The target was the small subunit of exodeoxyribonuclease 7 from Betaproteobacteria.

Target sequence: MAKTTKVSTSSQVSASSQPESFEAASAELENIVAAMEAGQMSLEASLTAYKRGAELLQYCQKQLQDAQQQVRILEADLLKNYTIPEVHDR

Starting minibinder: MPRRRRRRRRRQRRALREQIRELKRKERVQRKIQEEIMERLEKLLKPKRRGGPGSPPRLRKRLEILDLILQFAQLEGRMIEFLIRSFDEFLRD

Modelled complex:
Amino acid sequence: MAKTTKVSTSSQVSASSQPESFEAASAELENIVAAMEAGQMSLEASLTAYKRGAELLQYCQKQLQDAQQQVRILEADLLKNYTIPEVHDR
Amino acid sequence: MPRRRRRRRRRQRRALREQIRELKRKERVQRKIQEEIMERLEKLLKPKRRGGPGSPPRLRKRLEILDLILQFAQLEGRMIEFLIRSFDEFLRD
């Protein structure tokens, strides 16, 4: 007897691990920003969201560093030195 | 005695103010990154003297990469600004 098996949905959003791809990181980051802008976050939730968002940004910046090397060949070294530097404090 | 309650509350507020200062420092760095990206976009979008045919696929790829970098910088700025506002709101209570 064949029975249709429903798609089992674990609605658990991605864990607080490294994202699988640049696109996944970008999508999760946009979700975080939308949740923060909705304005229904507690202070603790906002801190957690910010920490996760910072991790996603670091991941995306690493991926963009590889793209920066290709842009560097076409443009200037400026992007290569532009990794989250302690730049001038003005 | 209500003195000890006031001291604990003052410590918590001081710690939050230190976190706000750190966030403002990050906001300044972010603003500089956004300015740099905008400047590079302006150079790429500025019309050059008419001379040689451009390489549209290469130019389009450059613009796409810079636009992505700008979008992420703007997203970071929005998160920092929101967090600063949330901390300020909490401190008002």

Nothing here was measured: every structure and every effect on binding is a computed prediction.

The first variant changed the binder's glutamate 35 to arginine and glutamate 76 to lysine, and predicted binding was essentially unchanged. With or without these charge reversals, one in each helix, the binder could not be placed reliably on the target. The starting sequence remained the working design.

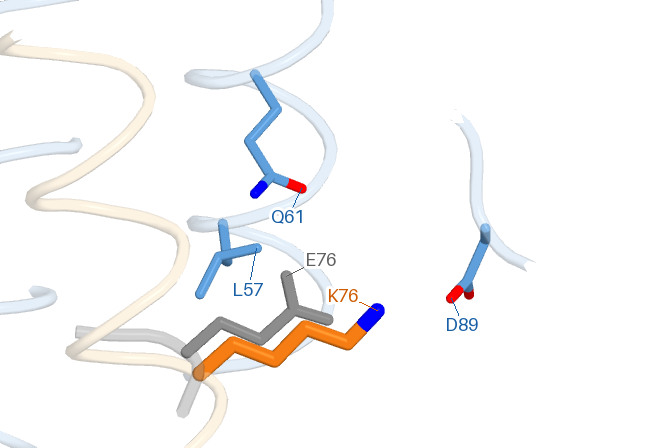
Glutamate 76 to lysine, with target Leu57 and Gln61; old side chains are gray, new ones orange and target residues blue. Here and below, any dashes link polar atoms that lie close in one sampled model; the text follows the consensus of the predictions, so the two can differ.

Changing lysine 32 to glutamine and phenylalanine 90 to lysine also left computed binding about level. There was still no dependable model of the complex to interpret, and neither edit was kept.

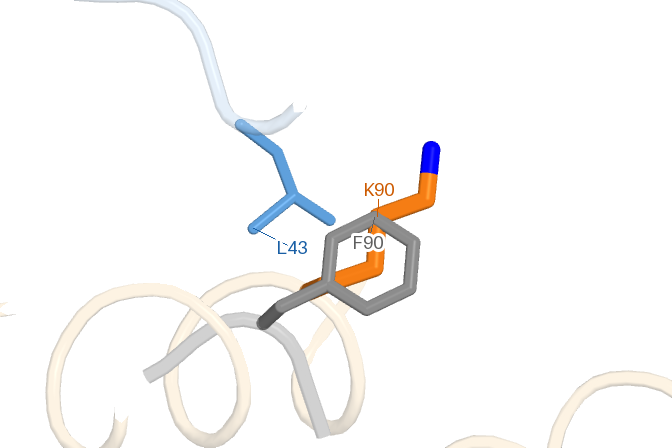
Phenylalanine 90 to lysine, with target Leu43.

The next variant combined lysine 46 to arginine, phenylalanine 72 to isoleucine and serine 86 to leucine. Predicted affinity was far higher, and this became the working design. The binder now docked through its second helix, with Ile72 against target Phe22, Cys60 and Leu64, and Leu86 against target Leu43. Binder Arg46 made no consistent contact. Isoleucine may fit a hydrophobic patch too cramped for a ring, while leucine offers nonpolar surface that serine lacks, though their contributions were not separated.

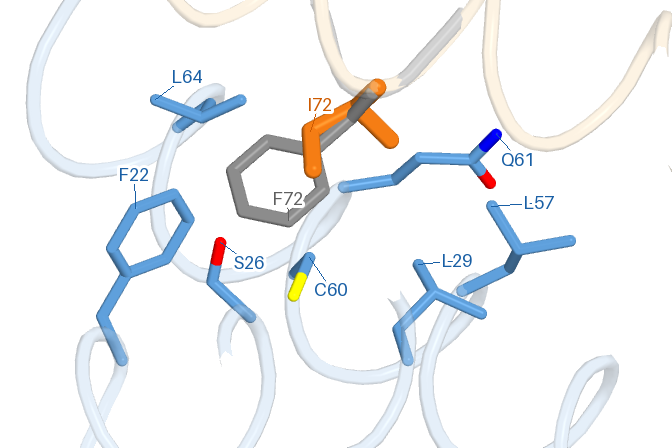
Phenylalanine 72 to isoleucine, with target Phe22, Cys60 and Leu64.

With lysine 61 to methionine, arginine 62 to glutamate and isoleucine 72 to valine, predicted binding hardly moved, so the working design stood. Target Val71 gained contact from binder position 61 and lost most of it from position 62. The shorter Val72 still reached target Phe22 and Cys60 but not Leu64, and binder Phe82 left target Ser46. A smaller branched side chain seemed tolerable at 72.

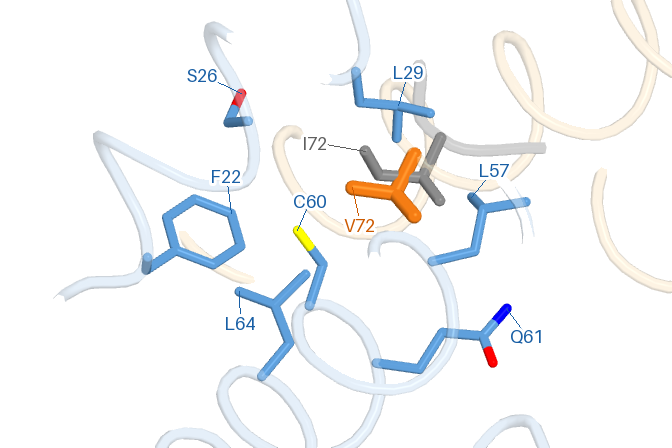
Isoleucine 72 to valine, with target Phe22, Cys60 and Leu64.

Lysine 26 to valine, lysine 61 to arginine and leucine 86 to phenylalanine came next. Computed binding went down sharply, and the binder no longer docked convincingly. Of the original residues, Lys26 had no regular partner and Lys61 only grazed target Val71, whereas Leu86 rested on target Leu43. The rigid ring at 86 was therefore the likeliest cause.

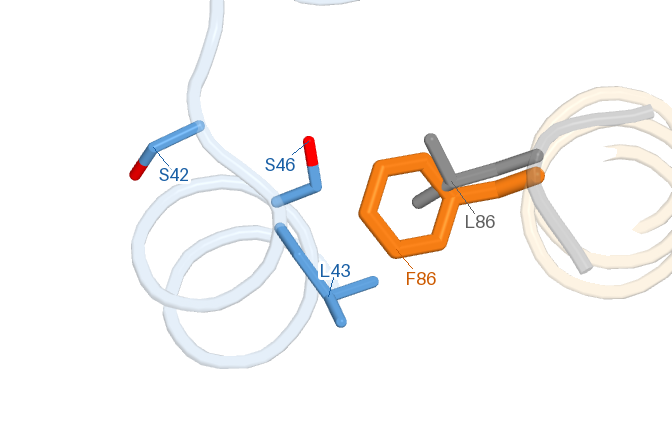
Leucine 86 to phenylalanine, overlaid on the earlier pose, with target Ser42, Leu43 and Ser46.

A variant carrying isoleucine 69 to histidine, glutamate 76 to methionine and methionine 79 to threonine was strongly disfavored by the calculation. Ile69 had touched target Leu64, Glu76 had lain against target Leu57 while hydrogen-bonding to Gln61, and Met79 had reached across target Val33, Met36, Tyr50, Gly53 and Leu57. No reliable placement survived, plausibly because two nonpolar contacts became more polar just as a hydrogen bond was removed.

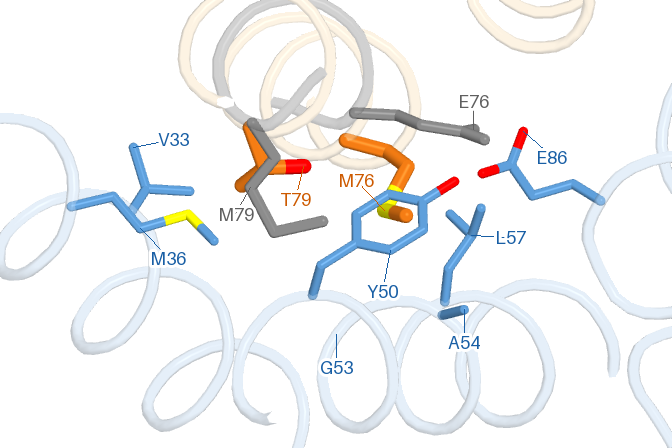
Methionine 79 to threonine and glutamate 76 to methionine, with target Val33, Met36, Tyr50 and Leu57.

Arginine 78 to phenylalanine, leucine 86 to methionine and phenylalanine 87 to tryptophan together gave much lower predicted affinity, with no settled binding mode. Arg78 had lain along target Val33 and formed a salt bridge with Glu37, which phenylalanine cannot do. Binder Leu86 and Phe87 had met target Leu43 and Leu47 respectively, so altered shapes there may also have mattered.

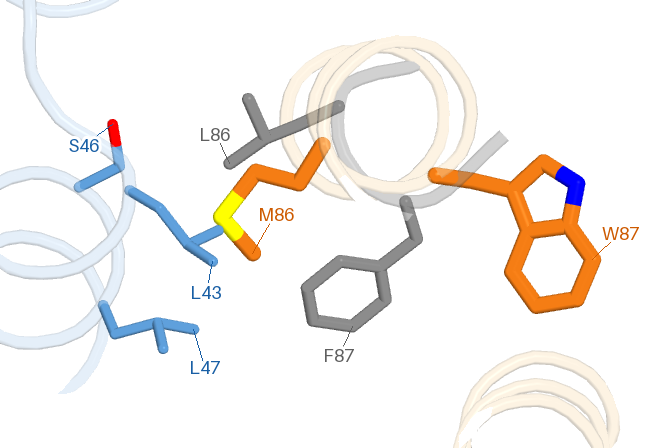
Leucine 86 to methionine and phenylalanine 87 to tryptophan, overlaid on the earlier pose, with target Leu43, Ser46 and Leu47.

Another variant changed leucine 23 to tyrosine, isoleucine 72 to histidine and arginine 78 to tyrosine. Predicted binding was greatly reduced, and the docking became uncertain. Leu23 had merely brushed target Tyr50, which points to the other edits. Histidine brought a polar ring to the position facing target Phe22, Cys60 and Leu64, and tyrosine removed the charge that had paired with target Glu37.

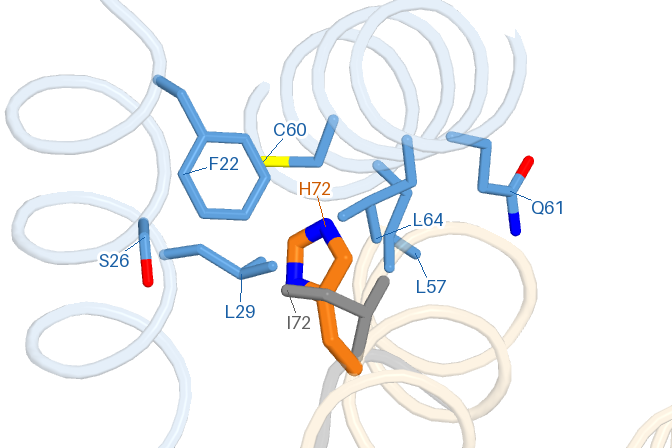
Isoleucine 72 to histidine, overlaid on the earlier pose, with target Phe22, Cys60 and Leu64.

When leucine 75 to phenylalanine was paired with phenylalanine 82 to tyrosine, computed binding went down. The contacts did not explain this. Phe75 kept leucine's target partners, Leu29, Glu30 and Val33, while Tyr82 kept target Met36 and Ser46 and added a hydrogen bond to the serine. Binder Ile72 even gained target Leu57. Extra contacts need not mean a better fit.

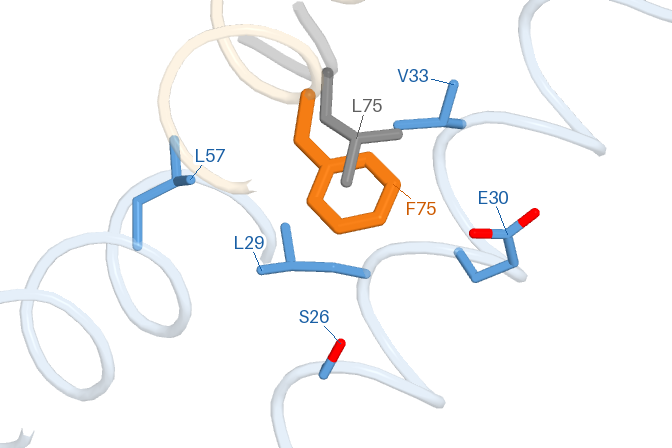
Leucine 75 to phenylalanine, with target Leu29, Glu30 and Val33.

Leucine 23 to threonine, leucine 75 to asparagine and phenylalanine 82 to tyrosine made predicted affinity far lower. The complex could no longer be modelled with confidence. Since Tyr82 had just proved compatible with docking and binder Leu23 was peripheral, suspicion fell on Asn75, whose amide would be costly to bury against target Leu29 and Val33.

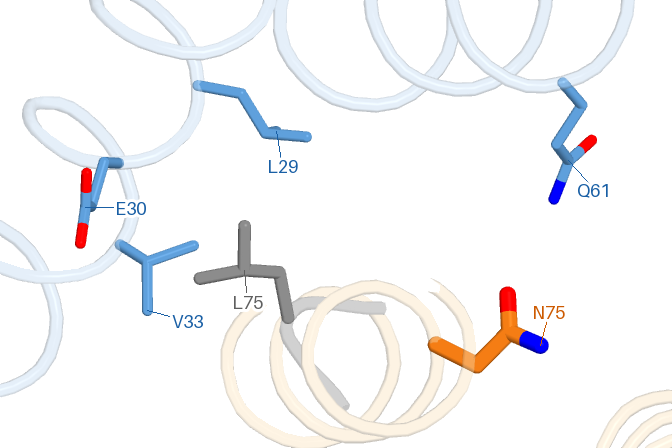
Leucine 75 to asparagine, overlaid on the earlier pose, with target Leu29, Glu30 and Val33.

The following variant brought isoleucine 69 to tyrosine, arginine 78 to lysine and methionine 79 to valine. The calculation disfavored it heavily, and the binder shifted. Tyr69 kept target Leu64 and added hydrogen bonds to target Gln68 and the backbone of Gln65, while Lys78 preserved the salt bridge to target Glu37. Val79, however, retained only target Met36 and Tyr50, losing Val33, Gly53 and Leu57. As with threonine earlier, a short branched residue probably could not replace methionine's reach.

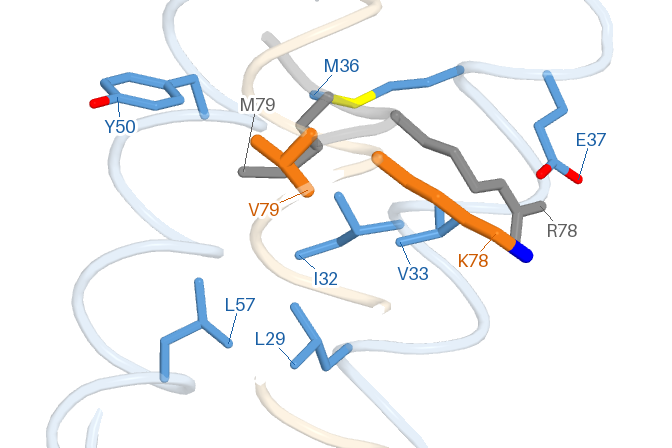
Methionine 79 to valine and arginine 78 to lysine, with target Val33, Met36, Glu37 and Tyr50.

With lysine 43 to arginine, serine 55 to arginine and arginine 58 to asparagine, predicted binding was improved, and all three edits entered the working design. Binder positions 43 and 55 had no persistent target contact before or after. In the loop, Arg58 had leaned on target Leu78, whereas Asn58 only skimmed target Val71, Leu74 and Glu75. These light contacts offered no clear reason for the gain, though in the updated design binder Arg62 formed a salt bridge with target Glu75.

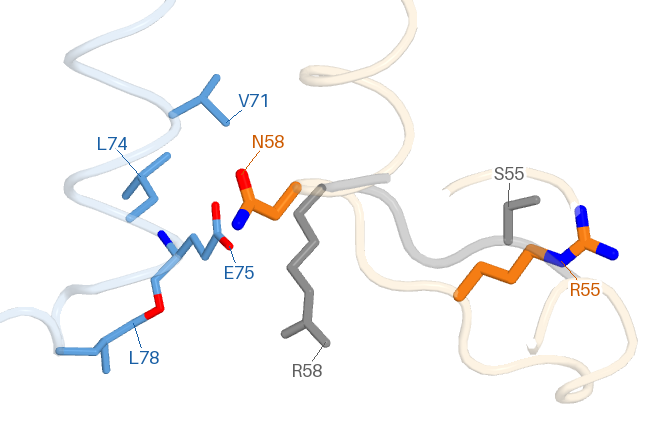
Arginine 58 to asparagine and serine 55 to arginine, with target Val71, Leu74, Glu75 and Leu78.

Arginine 62 to leucine, leucine 75 to tyrosine and phenylalanine 82 to tyrosine sent computed binding down steeply. Leu62 touched target Val71 and Leu74 but gave up the salt bridge to Glu75. The binder moved, its Arg40 picking up that glutamate and its Ile65 losing target Gln68. Tyr75 kept leucine's partners, and Tyr82 again hydrogen-bonded to target Ser46. Added bulk at 75 and 82 may have unseated the helix, although the edit at 62 could share the blame.

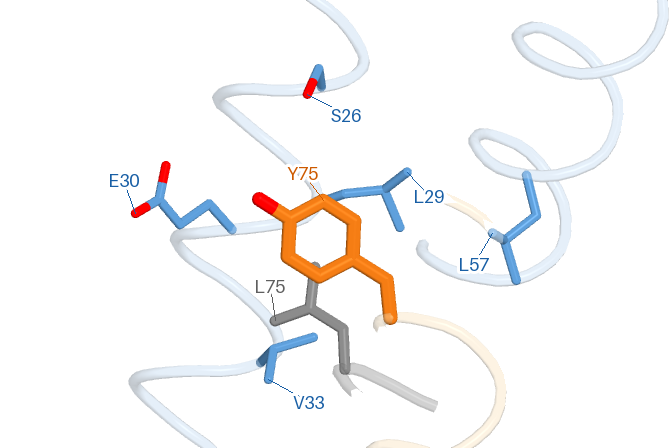
Leucine 75 to tyrosine, with target Leu29, Glu30 and Val33.

For leucine 75 to glycine with phenylalanine 90 to tyrosine, predicted affinity was much lower, and no trustworthy arrangement emerged. Glycine removed the side chain that had covered target Leu29, Glu30 and Val33, and it also tends to destabilize helices. That probably outweighed adding a hydroxyl to the ring that had touched target Leu43.

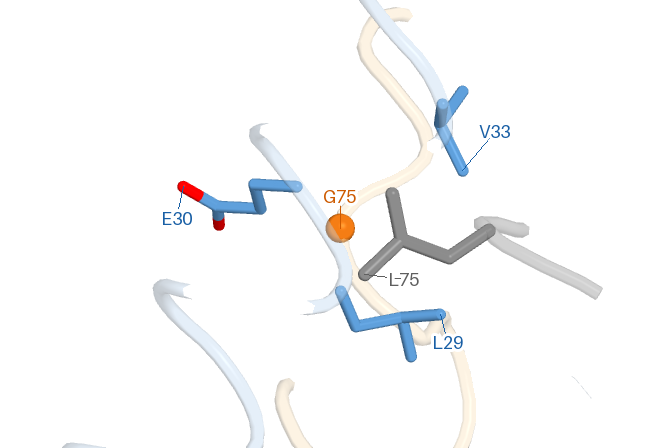
Leucine 75 to glycine, overlaid on the earlier pose, with target Leu29, Glu30 and Val33.

Next came arginine 62 to asparagine, isoleucine 65 to glutamate and glutamate 76 to serine. Predicted binding was severely reduced. Asn62 lost target Val71 and Glu75, and Ser76 kept target Leu57 but not the hydrogen bond to Gln61. Ile65 had nestled against target Ala67, Gln68 and Val71, whereas Glu65 sat near target Asp66, where like charges would repel. The binder shifted, and its Ile72 left target Leu64. New contacts from binder Ile33, Glu36 and Ile69 evidently did not compensate.

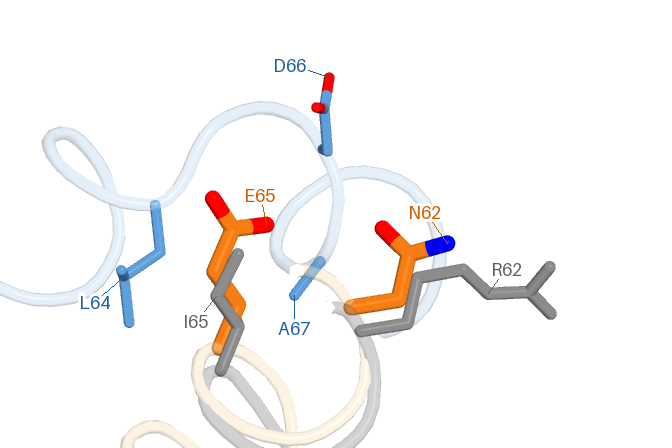
Isoleucine 65 to glutamate and arginine 62 to asparagine, with the old binder overlaid on the new pose and target Leu64, Asp66 and Ala67.

Isoleucine 65 to leucine and phenylalanine 82 to valine left predicted affinity about the same and were not carried forward. Leu65 kept all of isoleucine's partners, and Val82 held target Met36 while trading Ser46 for Glu37. Target Leu43 passed from binder Leu86 to binder Phe87. The ring at 82 appeared dispensable.

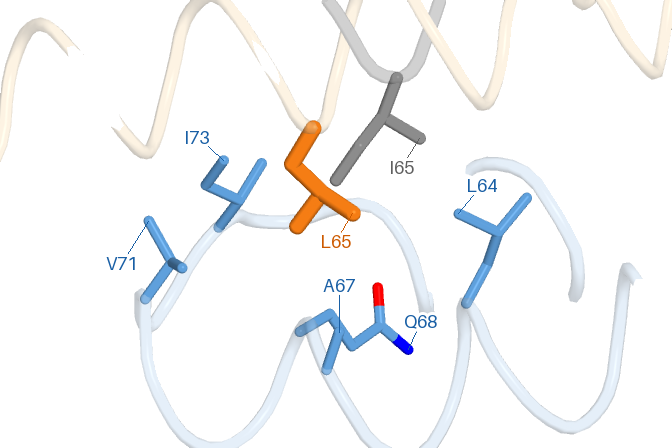
Isoleucine 65 to leucine, with target Ala67, Gln68 and Val71.

After leucine 75 to lysine and phenylalanine 90 to isoleucine, computed binding went far down, and the binder had no well-defined position on the target. Although target Glu30 lay nearby, lysine brought a charge to a site that also faced the nonpolar Leu29 and Val33, where burying it was probably costly. Ile90 also lacked the ring that had rested on target Leu43, so either edit could have contributed.

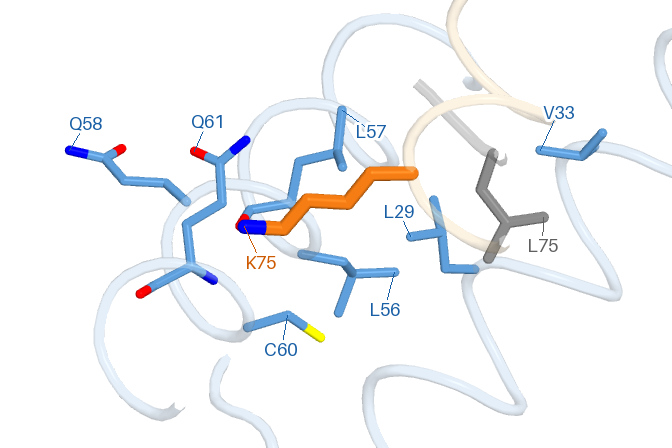
Leucine 75 to lysine, overlaid on the earlier pose, with target Leu29, Val33 and Leu57.

Proline 47 to glutamate with phenylalanine 82 to alanine was favored by the calculation, and both edits were kept. Position 47 made no lasting target contact either way, while Ala82 met target Met36 and Glu37 in place of Met36 and Ser46. Binder Leu83 and Leu86 closed onto target Met36, and binder Arg78 gained packing against target Glu37. In exchange, binder Met79 lost target Leu57 and binder Leu86 lost target Leu43. Removing the ring may have let neighboring side chains settle around Met36, but replacing proline could also have steadied the binder's first helix.

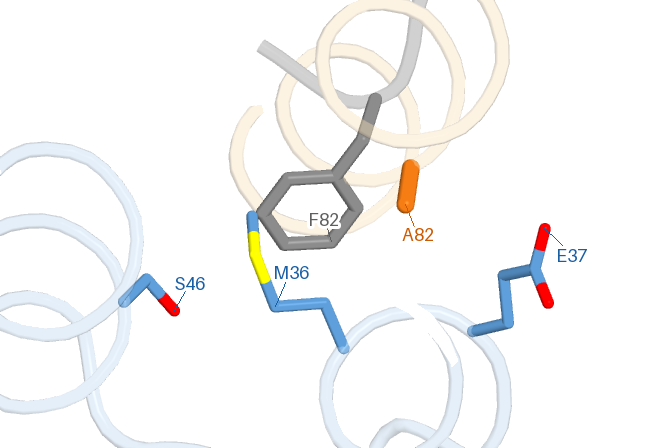
Phenylalanine 82 to alanine, with target Met36, Glu37 and Ser46.

That variant was the best design overall, with far higher predicted affinity than the start and a confidently modelled interface. It differed from the starting binder by Arg43, Arg46, Glu47, Arg55, Asn58, Ile72, Ala82 and Leu86.

Final sequence: MPRRRRRRRRRQRRALREQIRELKRKERVQRKIQEEIMERLERLLREKRRGGPGRPPNLRKRLEILDLILQIAQLEGRMIEALIRLFDEFLRD

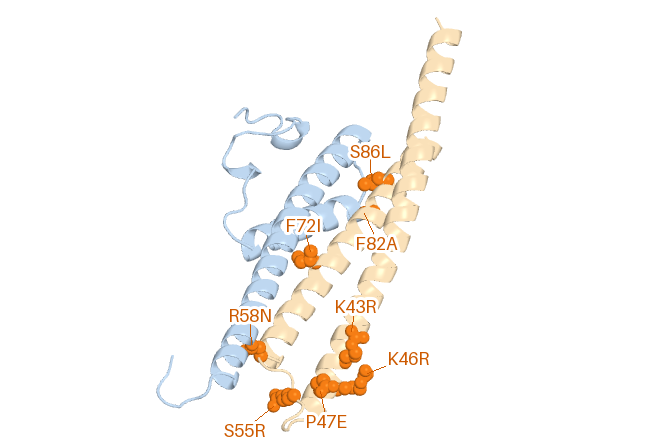
The whole final complex, with the target pale blue, the binder pale orange and side chains that differ from the start as orange spheres.

Against this target, the predictions favored a long, mostly hydrophobic stripe on the binder's second helix. Because edits always came in groups, the preferences at single positions are inferences. The center of the stripe suited isoleucine or valine at 72, facing target Phe22 and Cys60; leucine at 75, over target Leu29 and Val33; and the long, flexible methionine at 79, spanning target Val33, Met36 and Tyr50. Toward one end, isoleucine or leucine at 65 met target Ala67, Gln68 and Val71, while binder Leu68 and Ile69 covered target Leu64. Toward the other, a small alanine at 82 joined binder Leu83 and Leu86 around target Met36, and binder Phe87 and Phe90 covered target Leu43, with Phe87 also reaching target Leu47.

Along the edges, the predictions favored keeping the salt bridges from binder Arg62 to target Glu75 and from binder Arg78 to target Glu37, as well as the hydrogen bond from binder Glu76 to target Gln61. They disfavored variants with rings at binder positions 72, 75, 78 or 86, glycine or a polar or charged residue at 75, a short branched residue at 79, or an acid at 65. New hydrogen bonds from tyrosine at 69 or 82 did not rescue variants that also altered the central leucine or methionine.